# A nanobody against Spirochaetota DinB

The starting design is a 115-residue nanobody (VHH) that sits side-on against damage-inducible protein DinB from Spirochaetota, using its framework as well as its CDR loops. Every structure and every verdict on binding here comes from computation rather than experiment. Residues are numbered sequentially along each chain, without an antibody numbering scheme.

Target sequence, possibly one domain of the protein: MKDCLIAMAKYNRQANEAMCVILKSADKEKIGKDCGTFYHSALGALGHIAAAEAIWLKRFASFGAYAPLEKSKTLGMEMDAIKARIAVDLSEAASLLDELDVVLLEYVEALSDAELSKTVQYKNTRGDVFEKAYWQTILHALTHGIHHRGEVSAMLDIQGIKNDFSGFTSYTY

Starting nanobody: QVQLQESGGGLVQAGGSLRLSCAVSGIIFSDYWMYWYRQAPGKQRELVAIIDDDGKPSYADSAKGRFTISRDNTKNTVYLQMDNLKPEDTAVYYCNAFRGDEGYWGQGTQVTVSS

On the target's helical face, nanobody Leu47 and Ile50 rest against Ala18 and Val21, and nanobody Asp61 pairs with Lys24. At the target's Lys162–Asp164 loop, nanobody Trp33 supplies packing, Tyr35 a hydrogen bond, and Asp53 and Asp54 salt bridges. CDR3 and framework Trp105 follow the target's tail from Thr169 to Tyr173.

Each step makes one nanobody substitution in the best design so far and is compared with that design.

## 1. Ser58Ile

Ser58, in CDR2, lies against target Val21 and hydrogen-bonds to target Ser25. Replacing it with isoleucine is predicted to be harmless but no help, so serine stays. Ile58 keeps the Val21 contact but has no hydroxyl for the hydrogen bond. Nanobody Asp52 gains a salt bridge to target Lys162, while Ile50 and Trp33 lose their packing on the target helix; these changes may offset one another.

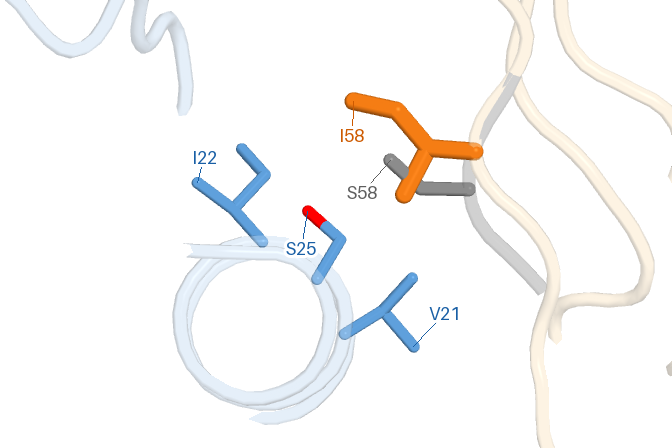
Ser58Ile beside target Val21, Ile22 and Ser25, with the old side chain gray, the new one orange and the target's residues blue. These views use one predicted model apiece and draw its polar contacts as dashes; the text follows the consensus of the predictions, so the two can differ.

## 2. Ser58Lys

The same serine, touching target Val21 and Ser25, becomes a long, positively charged lysine. Predicted binding is about the same, and the substitution is set aside. Lys58 lies along target Ile22 and Ser25, which suggests that this spot has room for a long side chain.

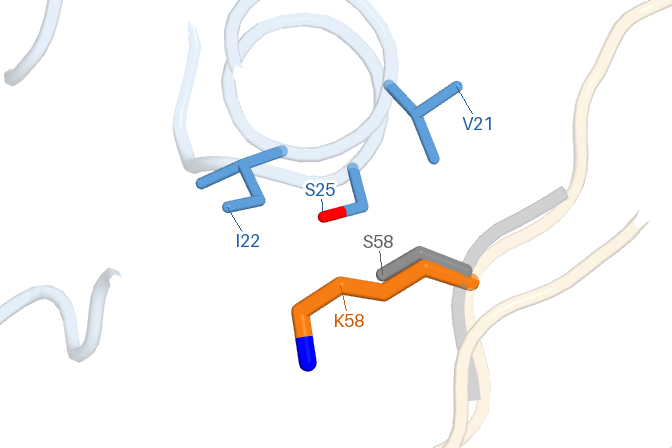
Ser58Lys near target Val21, Ile22 and Ser25.

## 3. Phe98Lys

Phe98, in CDR3, presses its ring against target Asp164, Ser170 and Tyr171. With lysine here, the design outperforms its parent in silico and becomes the best design so far. Lys98 still contacts Ser170 and Tyr171. Nanobody Gln44 gains packing and a hydrogen bond with target Arg13, while Glu102 loses its backbone hydrogen bond to Ser170. A flexible, positive side chain may suit the polar surroundings of Asp164 better than a ring, although no salt bridge appears.

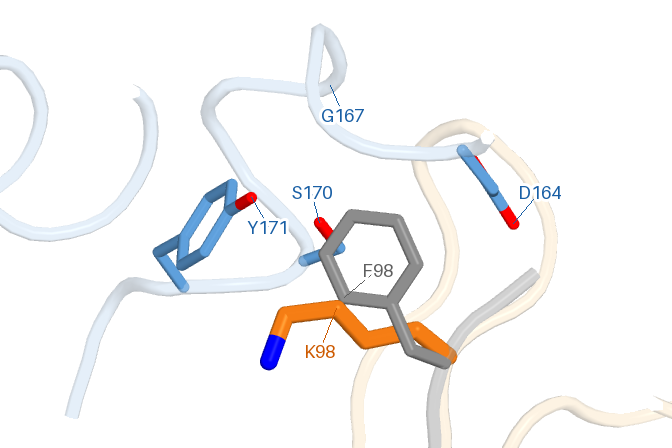
Phe98Lys among target Asp164, Gly167, Ser170 and Tyr171.

## 4. Gly100Arg

Gly100, in CDR3, hydrogen-bonds through its backbone to target Asp164 and Ser170. Arginine is predicted to make no real difference and is not kept. The backbone bond to Asp164 survives, the one to Ser170 goes, and the new side chain finds no partner. The position seems to work mainly through its backbone.

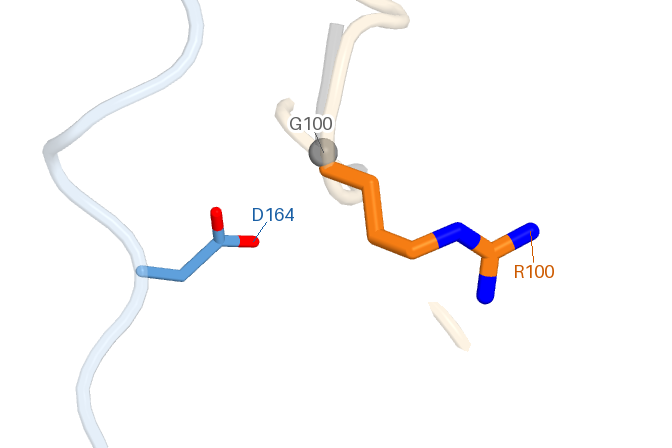
Gly100Arg next to target Asp164.

## 5. Glu102Gln

Glu102, in CDR3, now only grazes target Ser170. Swapping in glutamine leaves the design level in silico, so glutamate remains. Gln102 is just as peripheral, which probably explains why removing the charge matters so little.

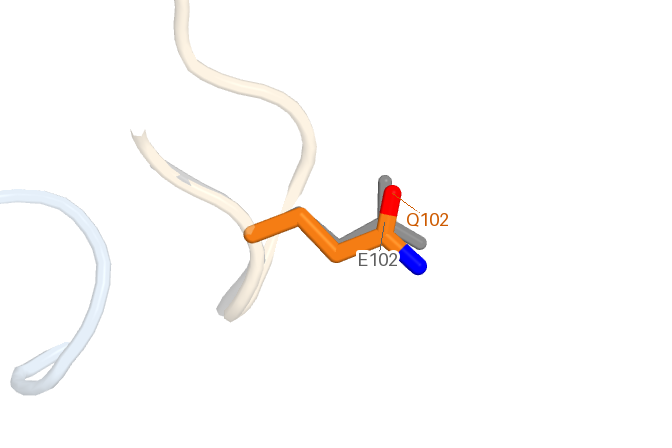
Glu102Gln, with no target residue close enough to be drawn.

## 6. Ile50Trp

Ile50, in CDR2, makes hydrophobic contact with target Ala18 and Val21. Tryptophan in its place is predicted to bind far worse and is rejected. The complex can no longer be modelled with confidence, so no new contacts can be described. The likely cause is a ring too large for the space against the helix.

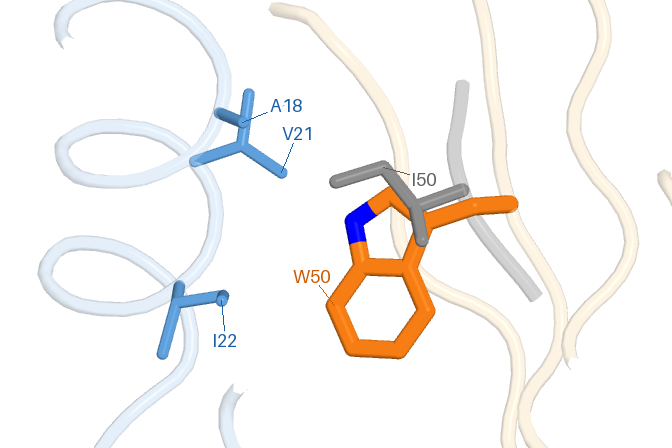
Ile50Trp facing target Ala18, Val21 and Ile22.

## 7. Ser58Gly

Changing Ser58 to glycine removes the side chain that meets target Val21 and Ser25. The substitution is predicted to be helpful and is carried forward with Lys98. Gly58 hardly reaches either residue, while framework Glu46 gains a salt bridge to target Arg13. The nanobody may settle a little differently, but the local contacts do not explain the gain.

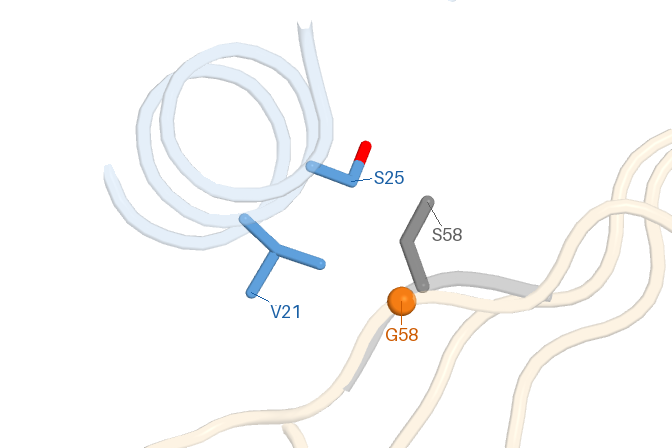
Ser58Gly alongside target Val21 and Ser25.

## 8. Asn96Pro

Asn96, at the base of CDR3, has only a faint contact with target Ser170. The proline variant is predicted to bind better, and Pro96 joins Lys98 and Gly58 in the best design so far.

Pro96 makes no lasting contact with the target, so its effect is probably indirect, perhaps through restricting the loop's backbone. Nanobody Arg45 gains hydrogen bonds to target Arg13 and the Thr172 backbone, and Trp105 gains one to the Ser170 backbone. In exchange, Arg45 leaves target Tyr173, the Glu46 salt bridge disappears, and Gly100 loses its bond to Ser170.

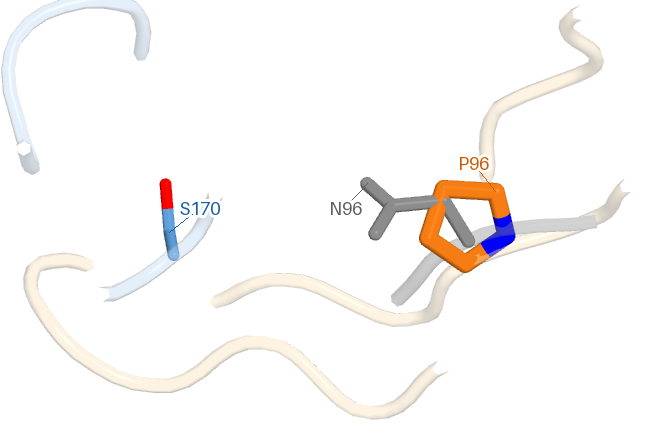
Asn96Pro near target Ser170.

## 9. Glu102Asp

Glu102, still at the fringe of target Ser170, is shortened to aspartate. The change is predicted to be neutral and is not adopted. Asp102 likewise only brushes Ser170, so side-chain length appears to matter as little as charge here.

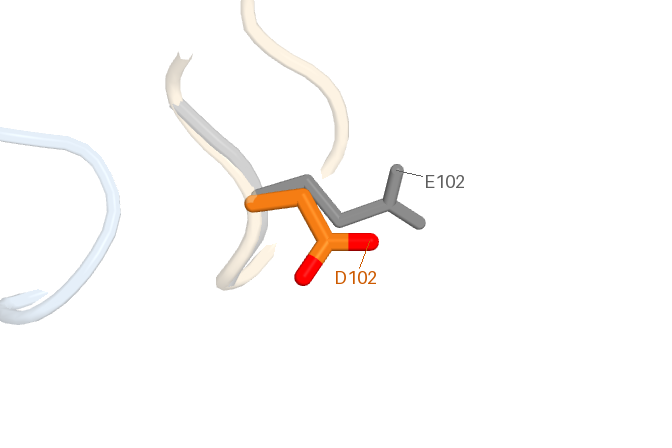
Glu102Asp, with no target residue within drawing range.

## 10. Arg99Asp

Arg99, in CDR3, makes marginal contact with target Asp164. Reversing its charge with aspartate is predicted to be harmful, and arginine stays. Asp99 is equally marginal. Nanobody Tyr35 gains a hydrogen bond to Asp164, but Arg45 loses its bond to the target Thr172 backbone. Repulsion between the two aspartates is a plausible cause, since charges act beyond direct contact.

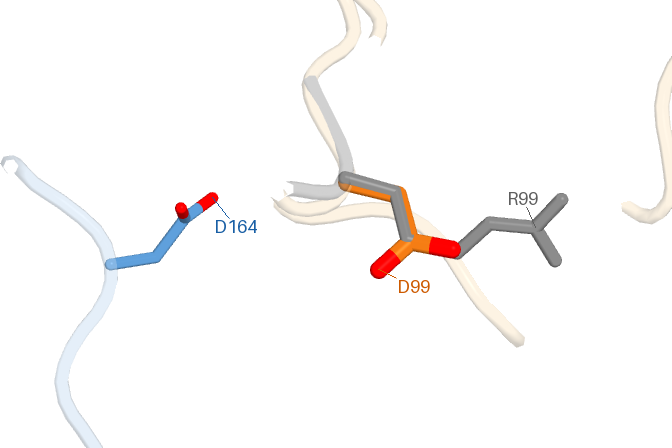
Arg99Asp close to target Asp164.

## 11. Asp54Pro

Asp54, in CDR2, forms a salt bridge with target Lys162. With proline there, the design underperforms in silico and is dropped. Pro54 scarcely reaches the lysine and has no charge to offer it. The missing salt bridge is the simplest explanation, though proline could also strain the loop.

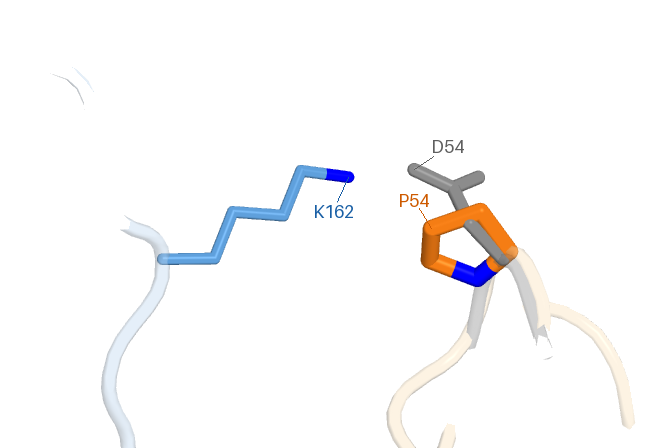
Asp54Pro beside target Lys162.

## 12. Gly58Leu

Gly58, in slight contact with target Val21 and Ser25, becomes leucine. The two designs are predicted to bind about equally, so glycine is retained. Leu58 nestles against target Val21, Ile22 and Ser25, and nanobody Arg45 gains a hydrogen bond to target Gln14. Nanobody Lys56, however, loses its packing and hydrogen bond with Ser25, which may cancel those gains. Since leucine matches glycine, small size alone is unlikely to be what this position needs.

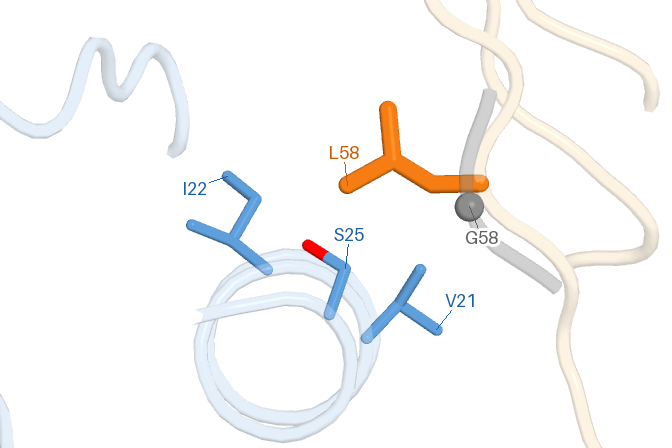
Gly58Leu against target Val21, Ile22 and Ser25.

## 13. Pro57Ser

Pro57, in CDR2, just skims target Ser25. Serine is predicted to be harmless, with no gain, and the proline stays. Ser57 engages the target no more closely, suggesting that the interface depends little on this side chain.

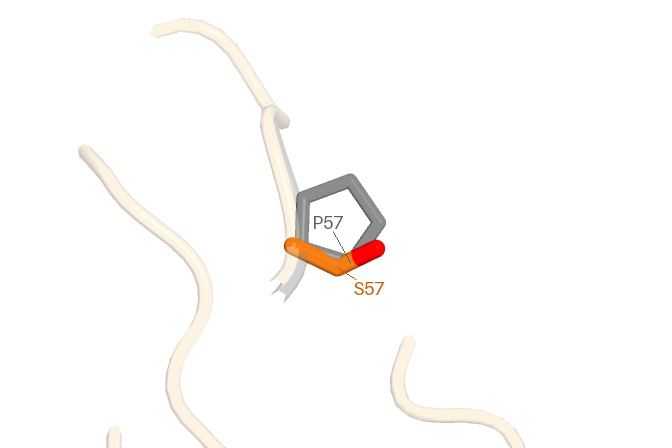
Pro57Ser, with no target residue near enough to be shown.

## 14. Ile50Val

Ile50, resting on target Ala18 and Val21, is trimmed by one carbon to valine. This design is predicted to bind worse and is discarded. Val50 loses Ala18 and only grazes Val21, and nanobody Arg45 loses its bond to the target Thr172 backbone. Valine is apparently too short to fill the space.

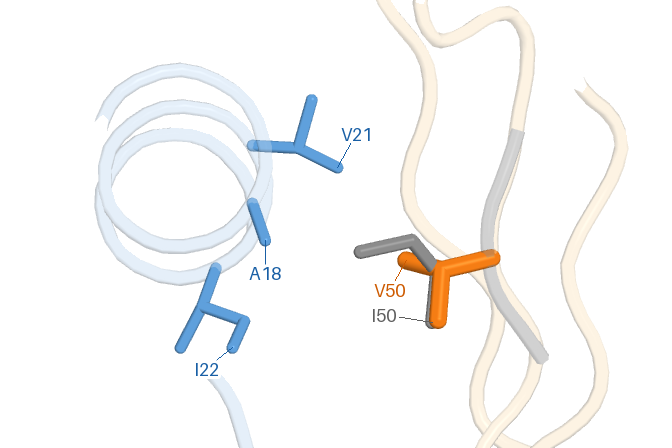
Ile50Val opposite target Ala18, Val21 and Ile22.

## 15. Ile50Asn

The same isoleucine, in contact with target Ala18 and Val21, becomes polar asparagine. The variant underperforms in silico, so Ile50 is kept. Asn50 makes only glancing contact with target Val21 and Ile22. An amide probably suits this nonpolar patch poorly, and together the substitutions here suggest that both size and hydrophobicity matter.

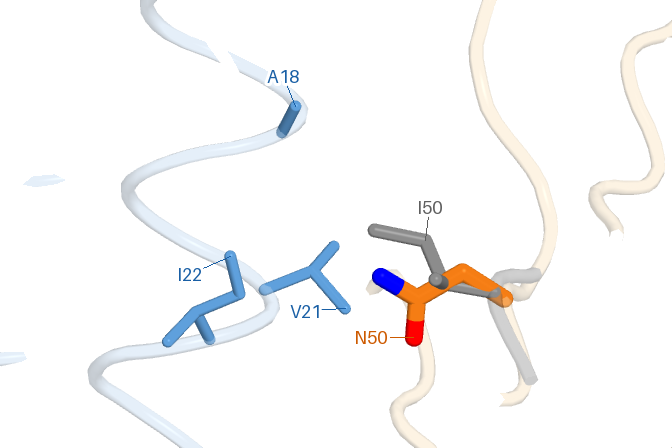
Ile50Asn by target Ala18, Val21 and Ile22.

## The resulting design

The best design overall comes from step 8 and carries Ser58Gly, Asn96Pro and Phe98Lys. It is predicted to bind far better than the starting nanobody, and its interface is modelled with confidence.

Final nanobody: QVQLQESGGGLVQAGGSLRLSCAVSGIIFSDYWMYWYRQAPGKQRELVAIIDDDGKPGYADSAKGRFTISRDNTKNTVYLQMDNLKPEDTAVYYCPAKRGDEGYWGQGTQVTVSS

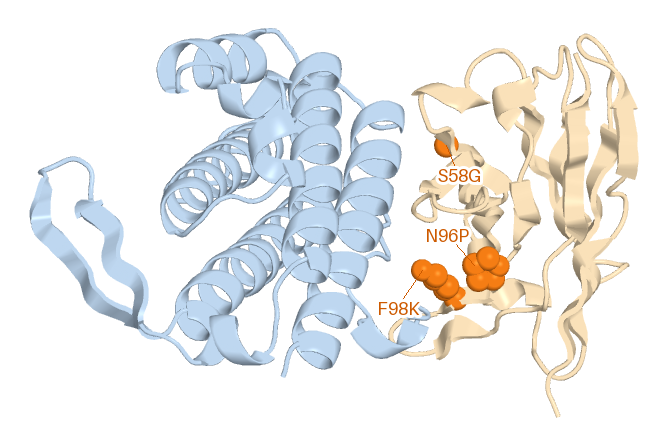
The whole final complex, with the target pale blue, the nanobody pale orange and the side chains that differ from the start as orange spheres.

## What this target wants from a binder

At the target's Ala18–Val21 patch, the predictions favor a medium-sized hydrophobic side chain, namely isoleucine at nanobody position 50. Near target Lys162 they favor aspartate at 54. In CDR3, which runs past target Asp164 and the tail, they favor lysine over phenylalanine at 98, arginine over aspartate at 99, and proline at 96.

The modelled interface also rests on nanobody residues that were never varied. Trp33, Tyr35 and Asp53 hold the Lys162–Asp164 loop, while Gln44, Arg45, Leu47, Lys56 and Asp61 engage the helical face. Arg45, Asp101 and Trp105 hydrogen-bond to the tail.

Positions 57, 100 and 102 tolerate the substitutions tried. Position 58 accepts varied side chains, with glycine favored over serine and matched by leucine. The predictions argue against a bulky, shorter or polar residue at 50, against proline in place of the salt bridge at 54, and against a negative charge at 99.